The starting design is a 65-residue minibinder that lays two helices and their connecting loop against a largely helical face of its target, an antibiotic biosynthesis monooxygenase from Actinomycetes.

Target sequence: MLQAQPVGYWGDARLKAGVDAADVEKTMRAVMDIAREEPGYEMYAIYQSPDEIGSYRISERWVTGEDLRKHIENPDLYPYLGRFAETLDFSNAQWVHAVI

Starting binder sequence: MTEEERIRKALAAYIEIHKEYIPIAYDDDDEFIESLARFGQGVSKLSKEETRRIAREVLEEYKRQ

Modelled complex:
Amino acid sequence: MLQAQPVGYWGDARLKAGVDAADVEKTMRAVMDIAREEPGYEMYAIYQSPDEIGSYRISERWVTGEDLRKHIENPDLYPYLGRFAETLDFSNAQWVHAVI
Amino acid sequence: MTEEERIRKALAAYIEIHKEYIPIAYDDDDEFIESLARFGQGVSKLSKEETRRIAREVLEEYKRQ
Repeated sequence: MLQAQPVGYWGDARLKAGVDAADVEKTMRAVMDIAREEPGYEMYAIYQSPDEIGSYRISERWVTGEDLRKHIENPDLYPYLGRFAETLDFSNAQWVHAVI
Repeated sequence: MTEEERIRKALAAYIEIHKEYIPIAYDDDDEFIESLARFGQGVSKLSKEETRRIAREVLEEYKRQ
């Protein structure tokens, strides 16, 4: 179990065809606002390639694996996760231990 | 699309987002299926028992890939 080590997330997301980037980015901000108030939150950043609109890289850090599990199971996030499922294609998801 | 079809897609996306964390964070499939079912129930009008059944089916299908 990852409970005693900080954990990170690294992943890519791409807008599905016809999806407005501004609408998705608003949903991303809502999730980040909720996440910053959760126990064990350390970092949540979303980057976009300057050369490719709608191609995102997501990075997160949580104090423990248990904190991350509570985050992914937080029911306040469910409508937003449902929206992500409708609007984004996810790839290259990795859950990692933080070295520092 | 039907409510069930919509929920199957949402559960598949949930699995895709978390897939490499799942075997580390959960002791067994039943524990993760309960997490999937809570998500499915939270975004649908289906009962928890219906979402649990669907979640098990989606997870088993994912594992066959």

All structures and binding effects described here are model predictions, not experimental observations.

On binder helix 1, Tyr21 sits among target Leu2, Gly65, Leu68, Arg69, Ile72 and Trp95, while binder Tyr14 and Ile17 meet target Leu81 and Phe90, respectively. On helix 2, binder Phe39 rests on target Tyr78, Leu81 and Gly82. Binder Tyr26, Ser35 and Arg38 make polar contacts with target Glu73. Each mutant is compared with the parent sequence, meaning the best design so far, and its replacements are carried forward only if it improves on that parent.

Relative to the parent sequence, E20F gives an equivalent predicted binder. Binder Glu20, on helix 1, only grazes target Ala93, Gln94 and Trp95. The phenylalanine settles against Ala93, apparently too small a gain to matter in this pose.

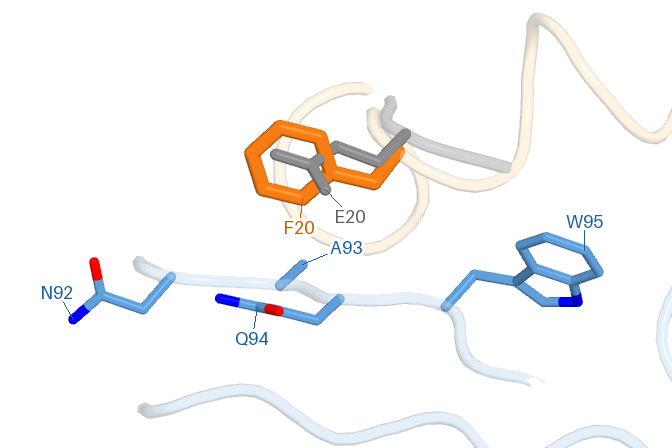
E20F beside target Ala93, Gln94 and Trp95, with the old side chain gray, the new one orange and target residues blue. Only one of the repeated predictions is pictured each time, with dashes for its possible hydrogen bonds; the discussion ignores those that don't recur across predictions.

With I17F, the modelled hold on the target is neither tighter nor looser. Binder Ile17 lies against target Phe90, and the larger ring keeps this contact while reaching target Tyr9. The added aromatic contact brings no evident benefit.

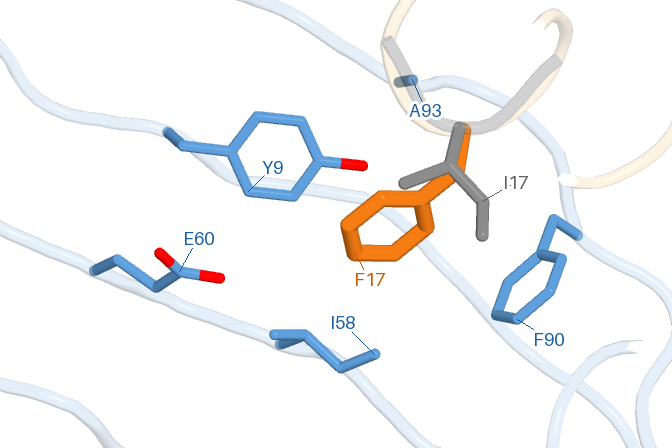
I17F with target Tyr9, Phe90 and their neighbours.

Introducing H18F+R38G+F39M+G42F is predicted to lower binding sharply. In the parent, binder His18 touches target Ile72, binder Arg38 forms a salt bridge with target Glu73, and binder Phe39 and, marginally, Gly42 meet target Tyr78. The mutant cannot be placed reliably, so its contacts are unknown and no single replacement can be blamed.

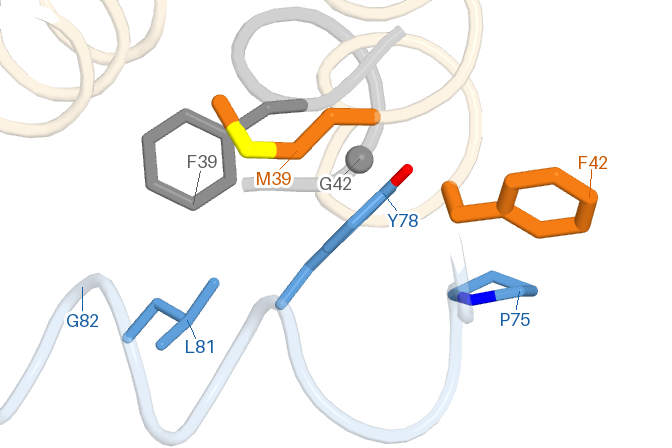
G42F and F39M with target Pro75, Tyr78, Leu81 and Gly82.

For Y21V+Y26D+S35H+F39A, the prediction is greatly weakened binding. The replacements remove the aromatic rings of binder Tyr21, Tyr26 and Phe39, along with the Tyr26 and Ser35 hydroxyls that can hydrogen-bond to target Glu73. No dependable pose emerges. Lost packing and a new carboxylate near Glu73 are plausible causes, but cannot be separated.

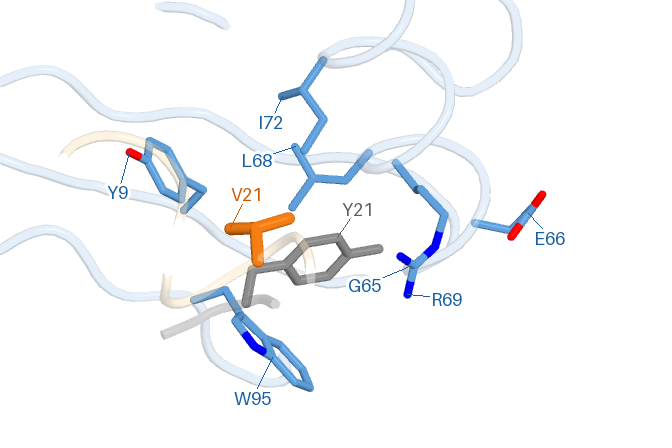
Y21V among target Gly65, Leu68, Arg69, Ile72 and Trp95.

Predicted binding under R38K is preserved. On helix 2, the lysine keeps the contact that binder Arg38 makes with target Tyr78 but gives up the salt bridge to target Glu73, suggesting that this ion pair contributes little here.

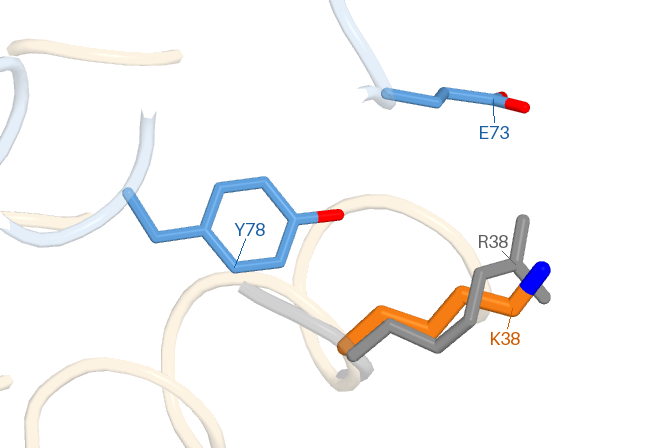
R38K beside target Glu73 and Tyr78.

Per the model, binding after F39N moves downward. Binder Phe39 covers target Tyr78, Leu81 and Gly82, a mostly nonpolar patch that a short, polar amide probably suits poorly. The position of the mutant on the target is uncertain.

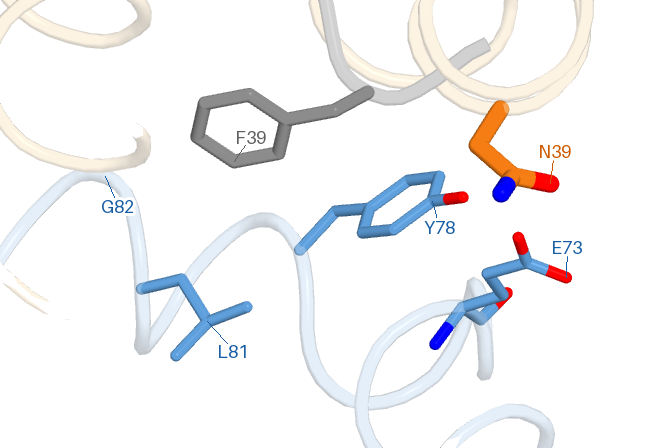
F39N, laid onto the parent's pose, with target Tyr78, Leu81 and Gly82.

Relative to the parent sequence, H18N makes a better predicted binder. Both histidine and the smaller asparagine rest against target Ile72 from helix 1, so this contact does not explain the gain. H18N is carried forward into the parent sequence.

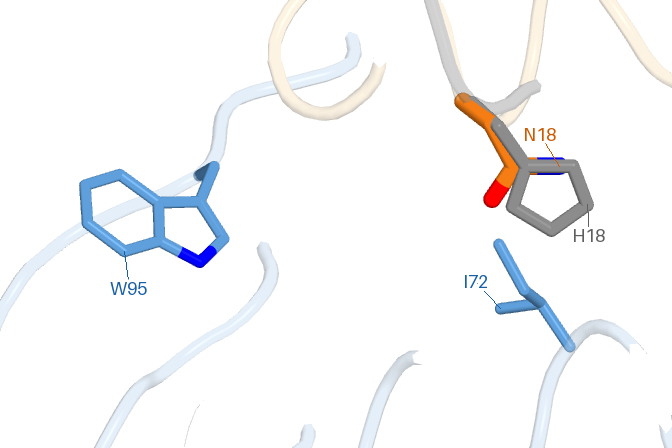
H18N beside target Ile72 and Trp95.

With F39Y, the computed hold on the target is looser. Binder Tyr39 retains target Tyr78 but loses Leu81 and Gly82. Elsewhere, binder Ile17 and Arg38 lose their packing against target Tyr9 and Tyr78, respectively. The added hydroxyl may be hard to accommodate on this nonpolar surface, displacing the ring.

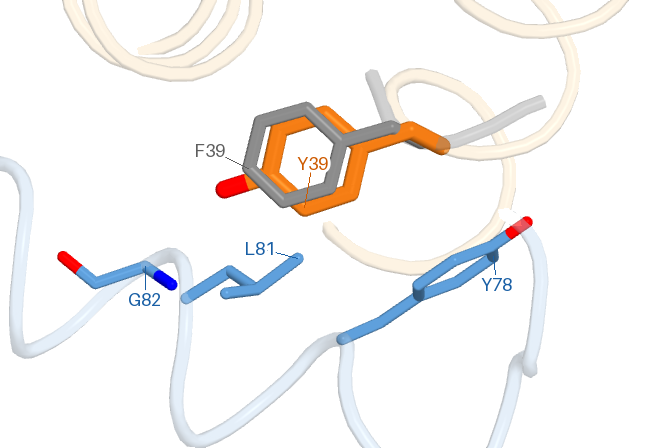
F39Y with target Tyr78, Leu81 and Gly82.

Introducing I17P is expected to leave binding intact. In the current parent, binder Ile17 contacts target Tyr9 and Phe90, and its backbone hydrogen-bonds to Tyr9. Proline keeps only Phe90. The Tyr9 contacts thus seem dispensable at this position, although tolerance of proline within a helix is unusual.

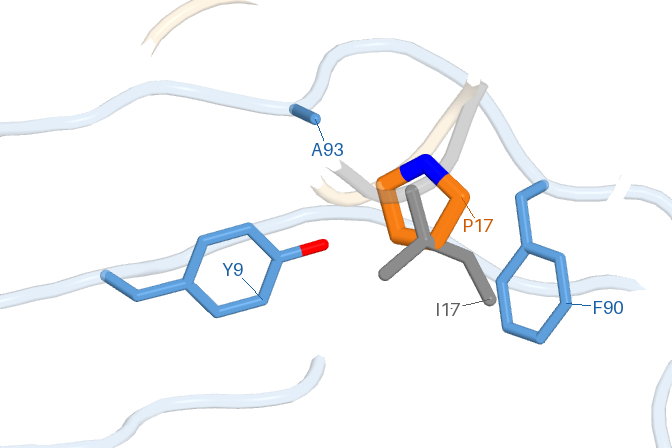
I17P with target Tyr9, Phe90 and Ala93.

For R38K, now in the Asn18 background, the prediction is again unchanged binding. Binder Arg38 here simply leans on target Tyr78. Lysine adds target Pro75 and a hydrogen bond to the backbone of target Glu73, while binder Phe39 loses target Gly82. These changes may offset each other, and arginine stays.

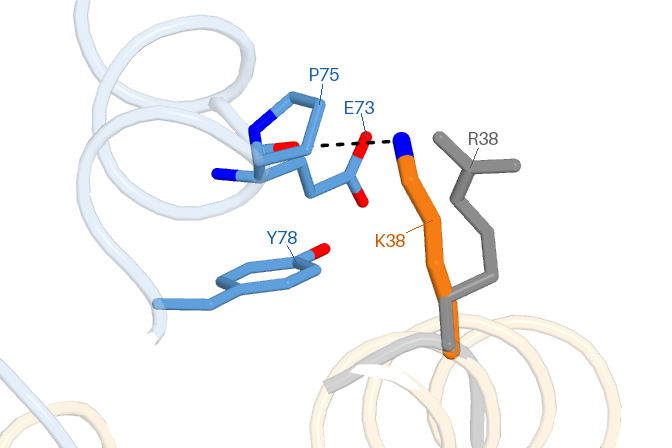
R38K with target Glu73, Pro75 and Tyr78.

Modelled binding under F39M is impaired. Like tyrosine, methionine keeps target Tyr78 but not Leu81 or Gly82. Binder Tyr14 gains packing against target Ile72, whereas binder Ile17, Tyr26 and Ser35 each lose some. Taken with the asparagine and tyrosine mutants, this suggests that the site prefers a side chain that is both flat and wholly nonpolar.

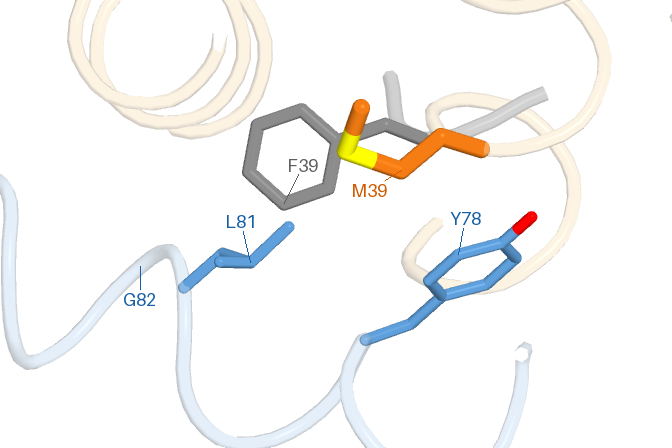
F39M with target Tyr78, Leu81 and Gly82.

Per the model, binding after I17V+E20F+Y21K+A25L moves upward, and this mutant becomes the parent sequence. The pose shifts. Binder Leu25 covers target Gly65, Leu68, Arg69 and Ile72, much of the surface previously held by binder Tyr21, whereas Ala25 offered only a backbone hydrogen bond to Arg69. Binder Lys21 instead lies against target Tyr9 and forms a salt bridge with target Glu60.

At binder position 20, a contact with target Gln94 gives way to ring packing on Phe90, Ser91 and Ala93. Binder Val17 leaves target Tyr9 and nestles among Leu81, Phe84, Ala85 and Phe90. Binder Arg6 and Ala10 now reach target Tyr78, while binder Tyr14 loses its hydrogen bond to the backbone of target Ile72. The replacements may cooperate, with leucine filling space that tyrosine vacates, but this mutant isolates none of them.

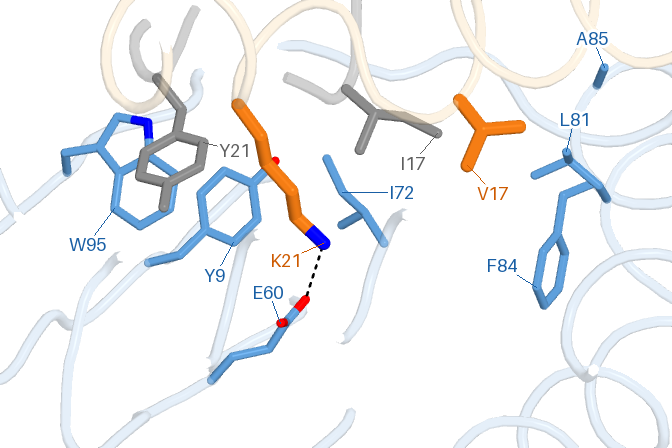
Y21K and I17V with target Tyr9, Glu60, Leu81, Phe84 and Ala85.

Relative to this parent, G42K yields a better predicted binder and is retained. Binder Gly42, on helix 2, scarcely reaches target Pro75, whereas lysine packs against it. The gain may come from the aliphatic part of the side chain, or from lysine's greater helix propensity, since no salt bridge appears.

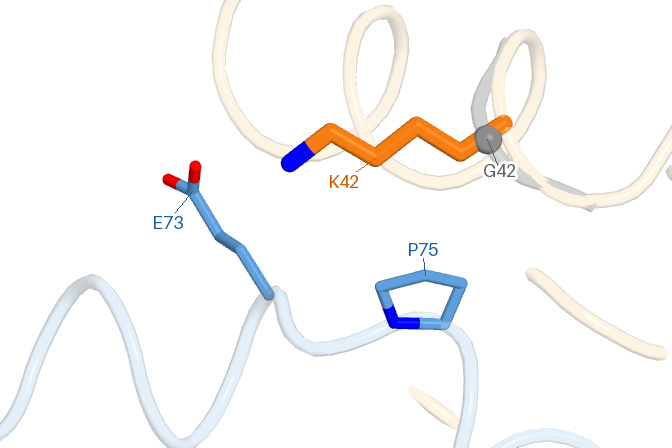
G42K beside target Glu73 and Pro75.

With A10P+F20K+D27R+R38W, the predicted hold is far looser. Binder Pro10 loses alanine's contact with target Tyr78 and may distort helix 1, and binder Lys20 keeps only target Ala93. Binder Trp38 trades the salt bridge with target Glu73 for a hydrogen bond to Tyr78, while Arg27, in the binder loop, merely brushes target Met1. A new salt bridge between binder Lys9 and target Glu86 evidently does not compensate, and the loss cannot be assigned to one replacement.

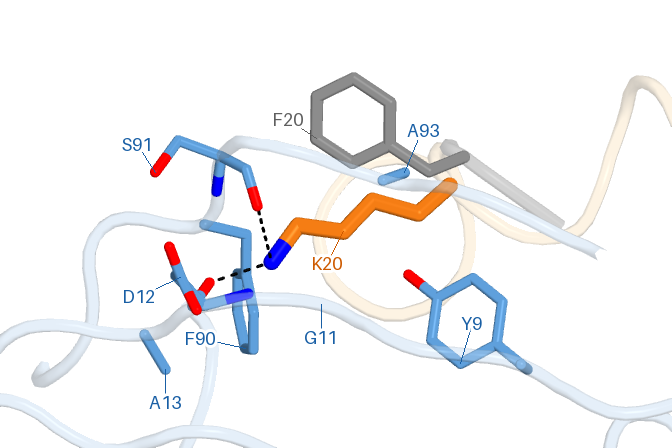
F20K with target Tyr9, Phe90, Ser91 and Ala93.

Introducing F20D is predicted to lower binding. Binder Phe20 spans target Phe90, Ser91 and Ala93, with a backbone hydrogen bond to target Trp95, and aspartate retains only Ala93. A short, charged side chain presumably cannot cover this surface. Since E20F is neutral in the starting design, the ring's value probably depends on the shifted pose.

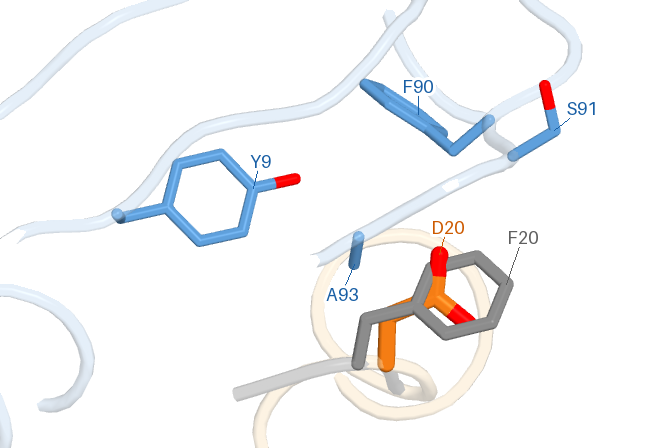
F20D with target Tyr9, Phe90, Ser91 and Ala93.

For L25A, the prediction is greatly weakened binding. Restoring alanine at binder position 25 removes its packing against target Gly65, Leu68, Arg69 and Ile72, leaving a backbone hydrogen bond to target Gln3 instead. This single reversion isolates Leu25 and suggests that it is a main hydrophobic anchor once binder Tyr21 is gone.

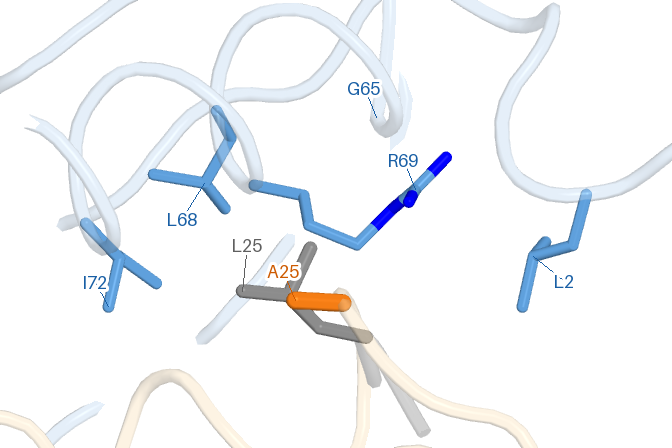
L25A with target Gly65, Leu68, Arg69 and Ile72.

Computed binding under N18L+F20N+Y26W+F39S is severely impaired. In the parent, binder Asn18 and Tyr26 both touch target Ile72, Tyr26 hydrogen-bonds to target Glu73, and binder Phe39 extends from target Glu73 to Leu81. The mutant has no reliable placement. Exchanging binder Phe20 and Phe39 for small polar residues is a likely contributor, given the single replacements at those positions.

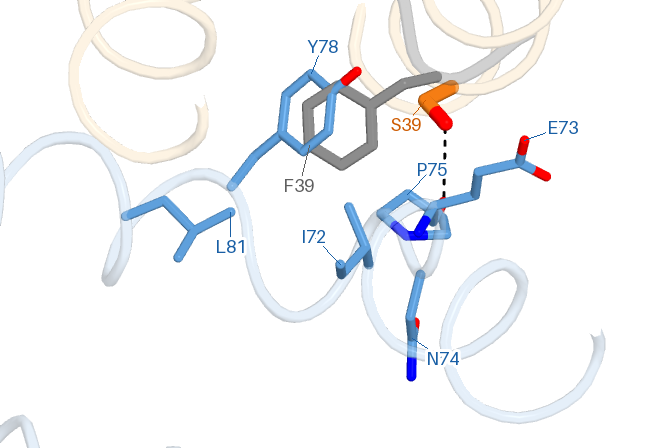
F39S with target Glu73, Asn74, Pro75, Tyr78 and Leu81.

Per the model, binding after Q41K moves neither up nor down. Neither glutamine nor lysine at this helix 2 position engages the target consistently. Binder Phe39 loses its contact with target Pro75 at no apparent cost.

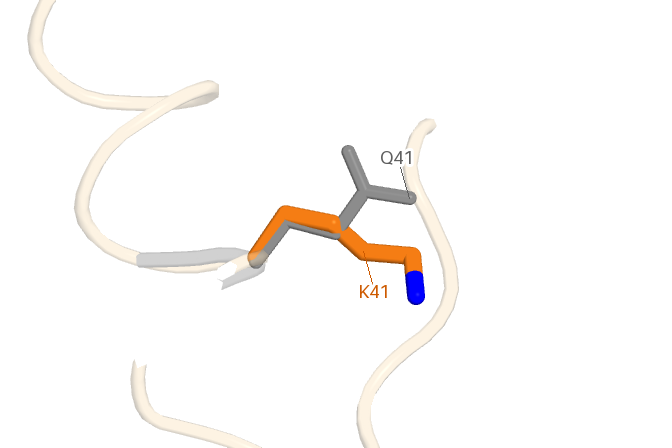
Q41K, with no target residue near enough to be drawn.

Relative to the parent sequence, V17I+F20D+K21Y+K42G makes a far poorer predicted binder. The pose shifts, and binder Arg6 and Ala10 leave target Tyr78. Binder Ile17 loses target Leu81, Phe84 and Ala85, while binder Tyr21 meets target Tyr9, Ile72 and Trp95 without the salt bridge to Glu60. Binder Asp20 and Gly42 hardly reach the target. Single replacements already favor phenylalanine and lysine at those two positions, but the shares of V17I and K21Y remain unresolved.

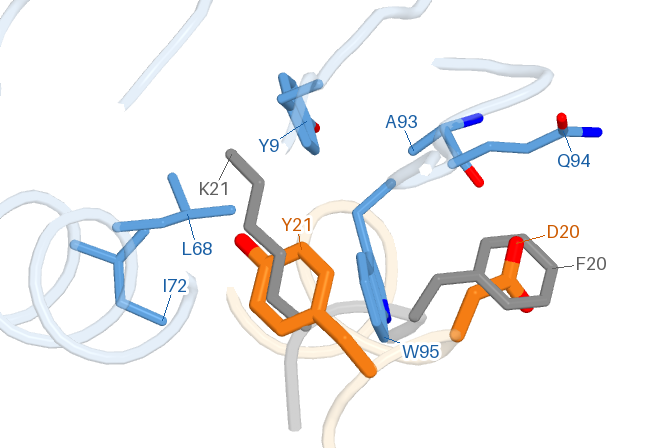
K21Y and F20D, with the parent laid onto the new pose, near target Tyr9, Ile72, Ala93 and Trp95.

The best design overall carries I17V+H18N+E20F+Y21K+A25L+G42K. It is predicted to bind far better than the starting design, with moderate confidence in the modelled interface.

Final binder sequence: MTEEERIRKALAAYIEVNKFKIPILYDDDDEFIESLARFGQKVSKLSKEETRRIAREVLEEYKRQ

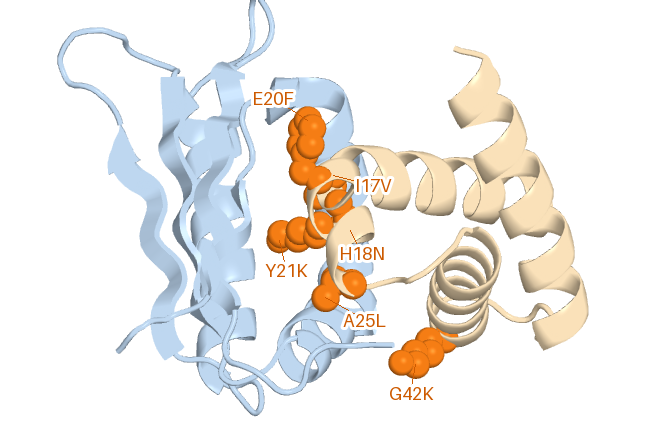
The final complex, with the target pale blue, the binder pale orange and side chains that differ from the start as orange spheres.

The predictions favor a binder that covers this target's nonpolar patches with well-fitted side chains. The clearest cases are leucine at binder position 25 against target Leu68 and Ile72, phenylalanine at 39 against target Tyr78 and Leu81 and, in the final pose, phenylalanine at 20 against target Phe90. Asparagine is preferred to histidine at binder position 18, and lysine to glycine at 42, beside target Pro75. Binder Val17, near target Phe84, and binder Lys21, paired with target Glu60, belong to the favored arrangement, though they are supported only in combination with other replacements.

The predictions argue against shrinking binder Leu25 to alanine, placing aspartate at 20, or replacing Phe39, even with tyrosine or methionine. Lysine is tolerated at binder position 41 and, in the earlier pose, at 38, and that pose also accepts quite different side chains at 17. Added contacts alone do not ensure better predicted binding, and a replacement that is neutral in one pose may become useful in another.